The target is the hybrid sensory kinase in a two-component regulatory system with RcsB and YojN, from Archaea, or possibly one domain of it.

Target sequence: MLAGLDLNILLAEDNPINRKIALIALKKLGLKADTAENGQEVLVAMEEHHYDLVLMDIQMPEMDGIEATKNIRKRWSRGPKIIVITSIEAEMCRDLCYDAGADDYLNKPVKTDELGAAIERNMCDIGLHSAANAQALYV

Starting binder: MKSFEEVLLDFLDELAEAFSKGANKSTYKKLLEKLEQFKSSKSPDSKTEREILESFKILIEEFAEDNQQ

Every structure and every change in binding here is predicted, not measured.

## Mutant 1

Would you expect Glu62→Ser to destabilise the binder–target complex?

Prediction: No, the complex is likely stabilised. Glu62, on the binder's third helix, touches the target's Lys111 and Thr112 but brings its negative charge near Asp113. Serine keeps a hydrogen bond to Thr112 and presumably relieves the repulsion. This becomes the best design so far.

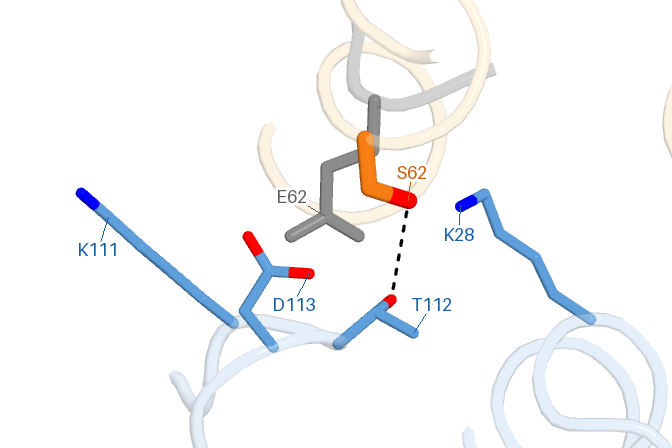
Glu62→Ser (old side chain gray, new orange) beside target Lys28, Lys111, Thr112 and Asp113 (blue). These views use one predicted model apiece and draw its polar contacts as dashes; the text goes by what most predictions agree on, which may be fewer bonds.

## Mutant 2

With Phe4→Glu + Ser20→Gly, is binding to the target tightened or loosened?

Prediction: Seemingly neither. The binder's first helix loses both Phe4's contact with target Ile17 and Ser20's hydrogen bond to target Lys27. Both appear dispensable here, but the replacements are not kept.

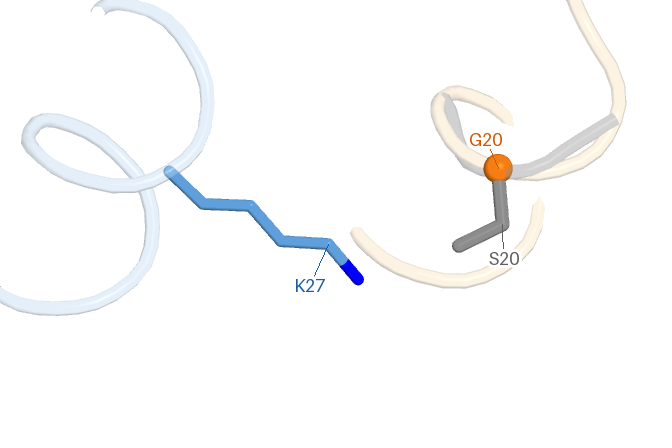
Ser20→Gly beside target Lys27.

## Mutant 3

How would you rate Phe19→Ala + Ile52→Leu for affinity: positive, negative or null?

Prediction: Null, most likely. Alanine gives up contact with target Lys27 and Lys28, and the binder's Leu15 and Ser20 lose their contacts too. Leu52, on the third helix, adds target Asn15 and Asn18 to its contact with Ile17, which may compensate. Neither replacement is kept.

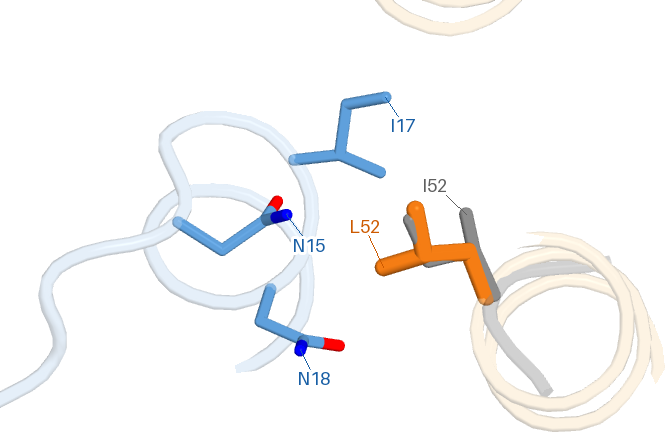
Ile52→Leu beside target Asn15, Ile17 and Asn18.

## Mutant 4

Does the Leu15→Gly + Leu59→Met + Phe63→Met mutant hold on to the target more tightly?

Prediction: Seemingly not; its grip loosens greatly, and no reliable bound arrangement emerges. All three original residues lie against target Ile24, with Leu59 also covering Ile21 and Ala25, and Phe63 reaching Lys28. Glycine and two flexible methionines probably unsettle this hydrophobic cluster. The mutant is dropped.

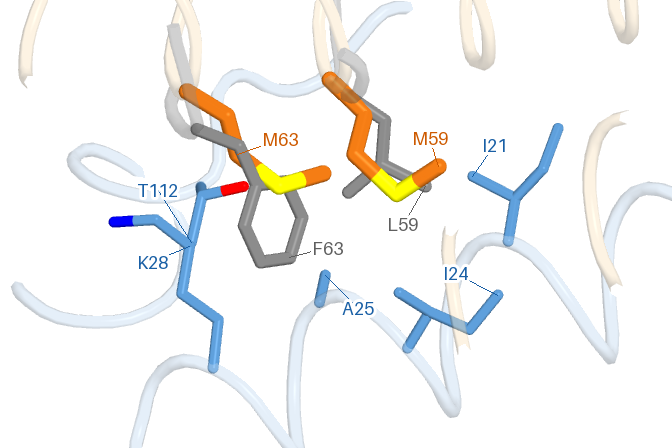
Leu59→Met + Phe63→Met, laid onto the earlier design's pose, beside target Ile21, Ile24, Ala25, Lys28 and Thr112.

## Mutant 5

Would you expect Leu15→Ile to destabilise the complex?

Prediction: Yes, the complex is likely destabilised. Leucine rests against target Ile24, whereas isoleucine only grazes it. Branching nearer the backbone may fit this first-helix site less well, even though binder Phe56 gains contact with target Ile21. Leu15 stays.

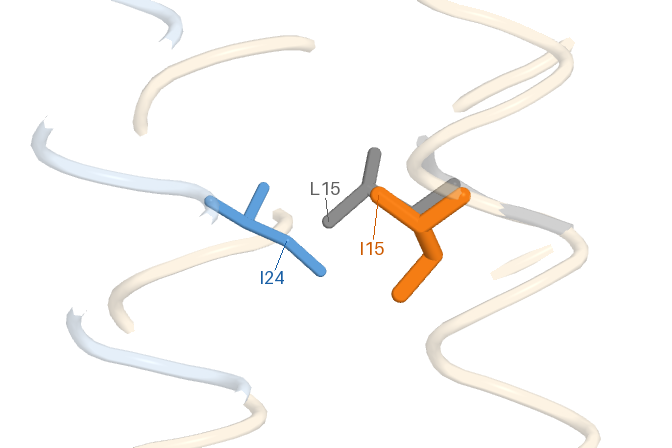
Leu15→Ile beside target Ile24.

## Mutant 6

With Glu5→Ser + Phe19→Trp + Leu59→Met, is binding tightened or loosened?

Prediction: Greatly loosened, by the look of it, with no dependable placement on the target. Originally, Glu5 touches target Ile17, Phe19 meets Lys27 and Lys28, and Leu59 covers Ile21, Ile24 and Ala25. Met59 recurs from Mutant 4, making it a suspect, though bulky tryptophan could also interfere. Nothing is kept.

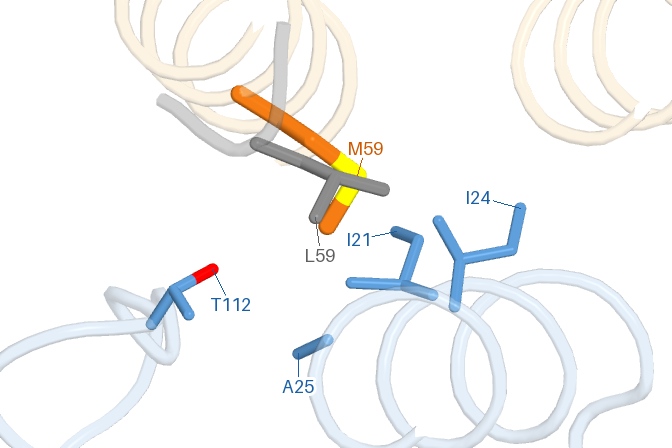
Leu59→Met beside target Ile21, Ile24, Ala25 and Thr112.

## Mutant 7

Is Glu5→Lys + Leu8→Met positive, negative or null for affinity?

Prediction: Positive, most likely. Lys5 touches target Pro16 as well as Ile17, while Met8 preserves the Ile17 contact. These long first-helix side chains may cover that nonpolar patch better. Elsewhere, binder Glu51 gains a hydrogen bond to target Ser87, while binder Leu9 and Ser20 lose contact with target Lys20 and Lys27, respectively. Both replacements enter the best design so far.

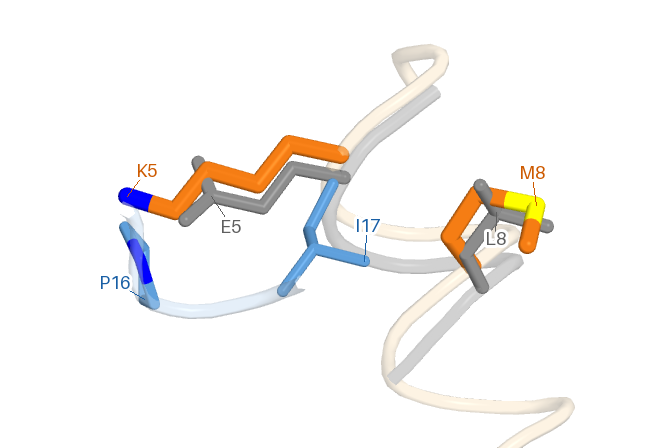
Glu5→Lys + Leu8→Met beside target Pro16 and Ile17.

## Mutant 8

Does the Phe4→Leu + Phe19→Met + Ile52→Ala mutant hold on more tightly?

Prediction: Seemingly not; its grip loosens greatly. Met19 still meets target Lys27 and Lys28, but Leu4 loses target Ile17 and Ala52 only brushes it. Uncovering that hydrophobic residue from two sides is a plausible cause. The mutant is dropped.

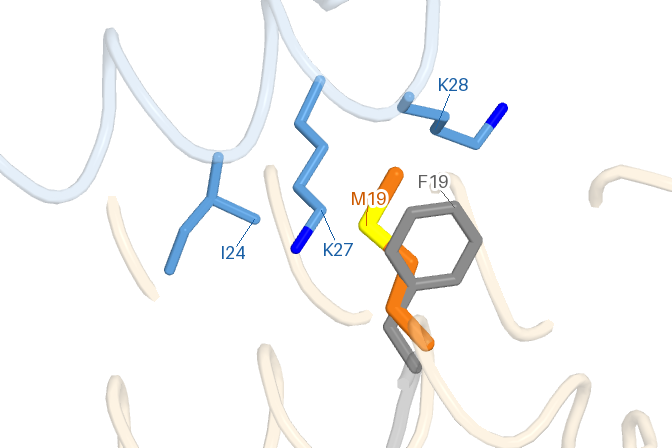
Phe19→Met beside target Ile24, Lys27 and Lys28.

## Mutant 9

Would you expect Phe11→Ile + Phe56→Val to destabilise the complex?

Prediction: No, the complex is likely stabilised. Position 11 has no lasting target contact either way, but Val56 settles against target Ile21, which Phe56 only skims. Smaller side chains may let the helices seat better. Binder Leu9 regains target Lys20, while binder Leu12 loses target Ile17. Both replacements are carried forward.

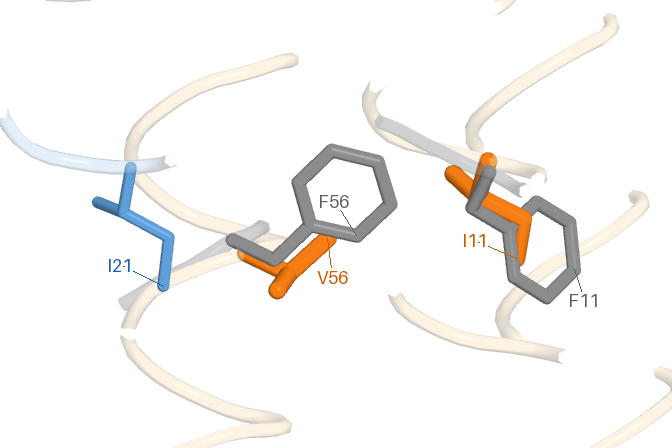
Phe56→Val + Phe11→Ile with target Ile21.

## Mutant 10

With Phe4→Ile, is binding tightened or loosened?

Prediction: Loosened, by the look of it. Isoleucine loses the ring's contact with target Ile17. Glutamate lost it too in Mutant 2 without apparent cost, so this contact alone does not explain the result. Phe4 stays.

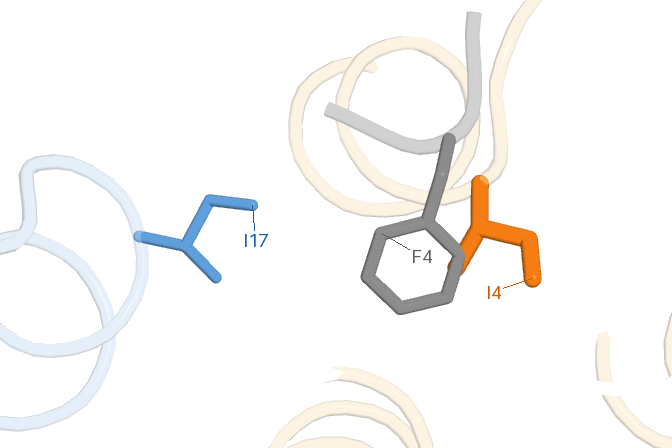
Phe4→Ile beside target Ile17.

## Mutant 11

How would you rate Phe19→Leu + Ile58→Phe for affinity?

Prediction: Negative, most likely. Leu19 keeps target Lys27 but loses Lys28. Phe58 touches target Pro109 and Lys111 as isoleucine does, yet binder Ser62 loses its hydrogen bond to target Thr112. The larger ring may push the third helix away from this loop. Neither replacement is kept.

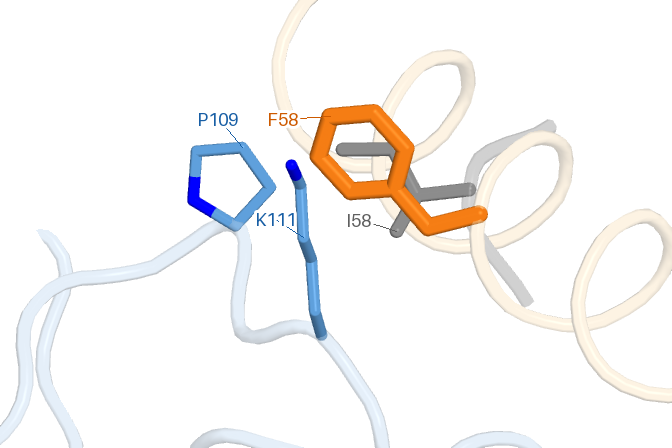
Ile58→Phe beside target Pro109 and Lys111.

## Mutant 12

Does the Met1→Ser + Ser55→Asn + Ile58→Val mutant hold on more tightly?

Prediction: Seemingly yes. Position 1 stays clear of the interface. Where Ser55 makes only glancing contacts, asparagine hydrogen-bonds to target Asn18 and leans on Pro109. Val58 retains target Pro109 and Lys111, and its smaller size may help binder Ser62 form a hydrogen bond to the backbone of target Thr112. Binder Ser20 also regains target Lys27. All three replacements join the best design so far.

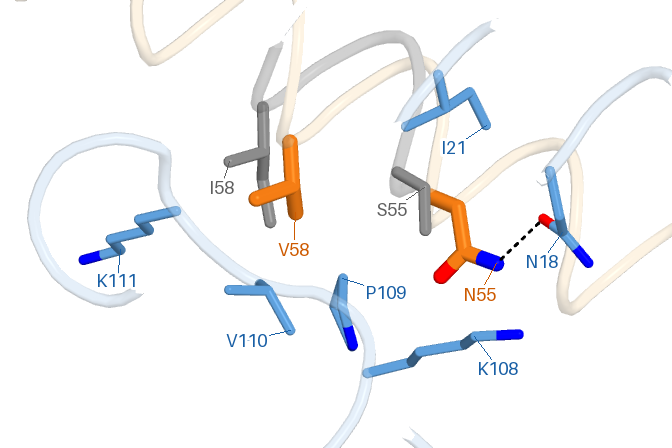
Ile58→Val + Ser55→Asn beside target Asn18, Ile21 and Lys108 through Lys111.

## Mutant 13

Would you expect Ser20→Asp + Gln37→Arg to destabilise the complex?

Prediction: No, complex stability likely stays the same. Asp20 turns the hydrogen bond with target Lys27 into a salt bridge, perhaps worth little with water competing for the charges. Position 37, on the second helix, makes no lasting target contact. Neither replacement is kept.

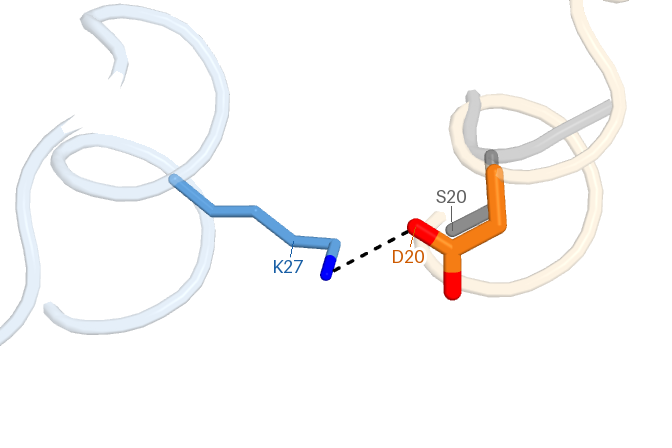
Ser20→Asp beside target Lys27.

## Mutant 14

With Glu17→Gly + Glu33→Ala + Ser40→Arg, is binding tightened or loosened?

Prediction: Seemingly neither. None of these first- and second-helix positions engages the target before or after, which probably explains why their charges matter so little. The best design so far stands.

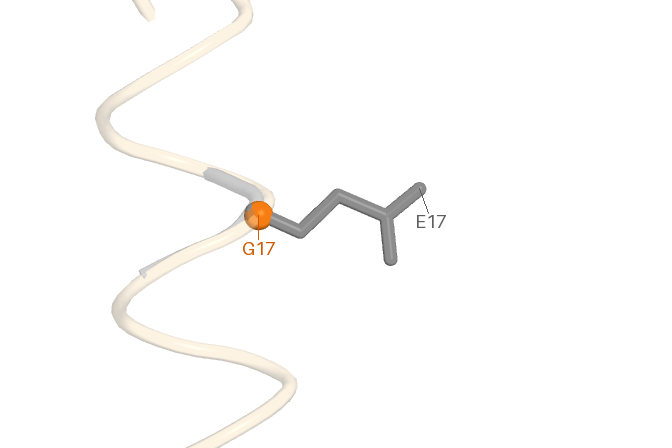
Glu17→Gly, with no target residue near enough to draw.

## Mutant 15

Is Asp45→Met + Ile52→Leu positive, negative or null for affinity?

Prediction: Null, most likely. Position 45 sits in a binder loop, out of steady contact with the target. Leu52 keeps target Ile17 and adds Asn15, suggesting that either isomer supplies enough hydrophobic bulk. Neither replacement is kept.

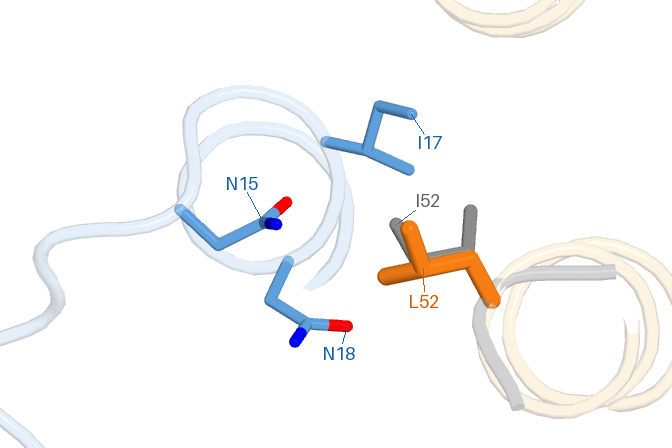
Ile52→Leu beside target Asn15, Ile17 and Asn18.

## Mutant 16

Does the Glu51→Ser + Ile52→Leu mutant hold on more tightly?

Prediction: Seemingly not; its grip stays similar. Glu51 by now only grazes target Ser87, as does serine, so little seems at stake. Leu52 again touches target Asn15 and Ile17. The mutant is set aside.

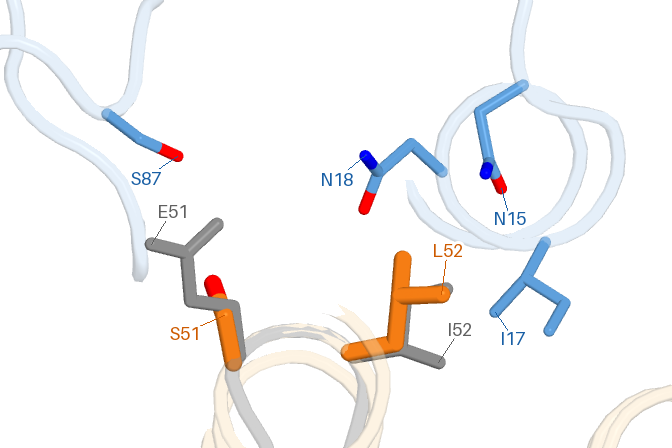
Glu51→Ser + Ile52→Leu beside target Asn15, Ile17, Asn18 and Ser87.

## What does this target want from a binder?

The best design overall is Mutant 12, which includes the replacements from Mutants 1, 7 and 9. It is predicted to bind far better than the starting binder, through a confidently modelled interface.

Final binder: SKSFKEVMLDILDELAEAFSKGANKSTYKKLLEKLEQFKSSKSPDSKTEREILENVKVLIESFAEDNQQ

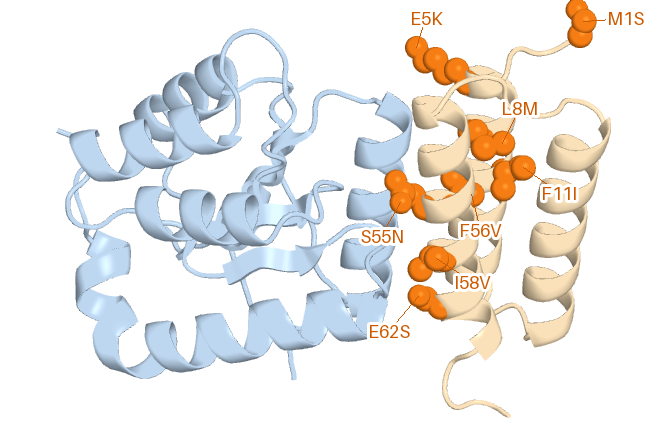
The final complex, target pale blue and binder pale orange, with side chains that differ from the start as orange spheres.

The predictions favor hydrophobic cover for the target's Ile17, Ile21 and Ile24. Binder Phe4, Met8, Leu9 and Ile52 surround Ile17, helped by the long Lys5, and leucine also serves at 52. Binder Leu12, Leu15, Ala16, Val56, Leu59 and Phe63 cover the other two.

Along the target's Pro109–Thr112 stretch, they favor compact, uncharged binder residues: serine at 62, valine at 58, and asparagine at 55, which also reaches target Asn18. Binder Asp13 and Asp66 pair with target Lys20 and Lys28, though neither was varied. A salt bridge from binder position 20 brings no predicted gain.

They argue against isoleucine at binder positions 4 or 15 and a negative charge near target Asp113. Methionine at 59, alanine at 52 and phenylalanine at 58 also look risky, but each was tried only alongside other replacements.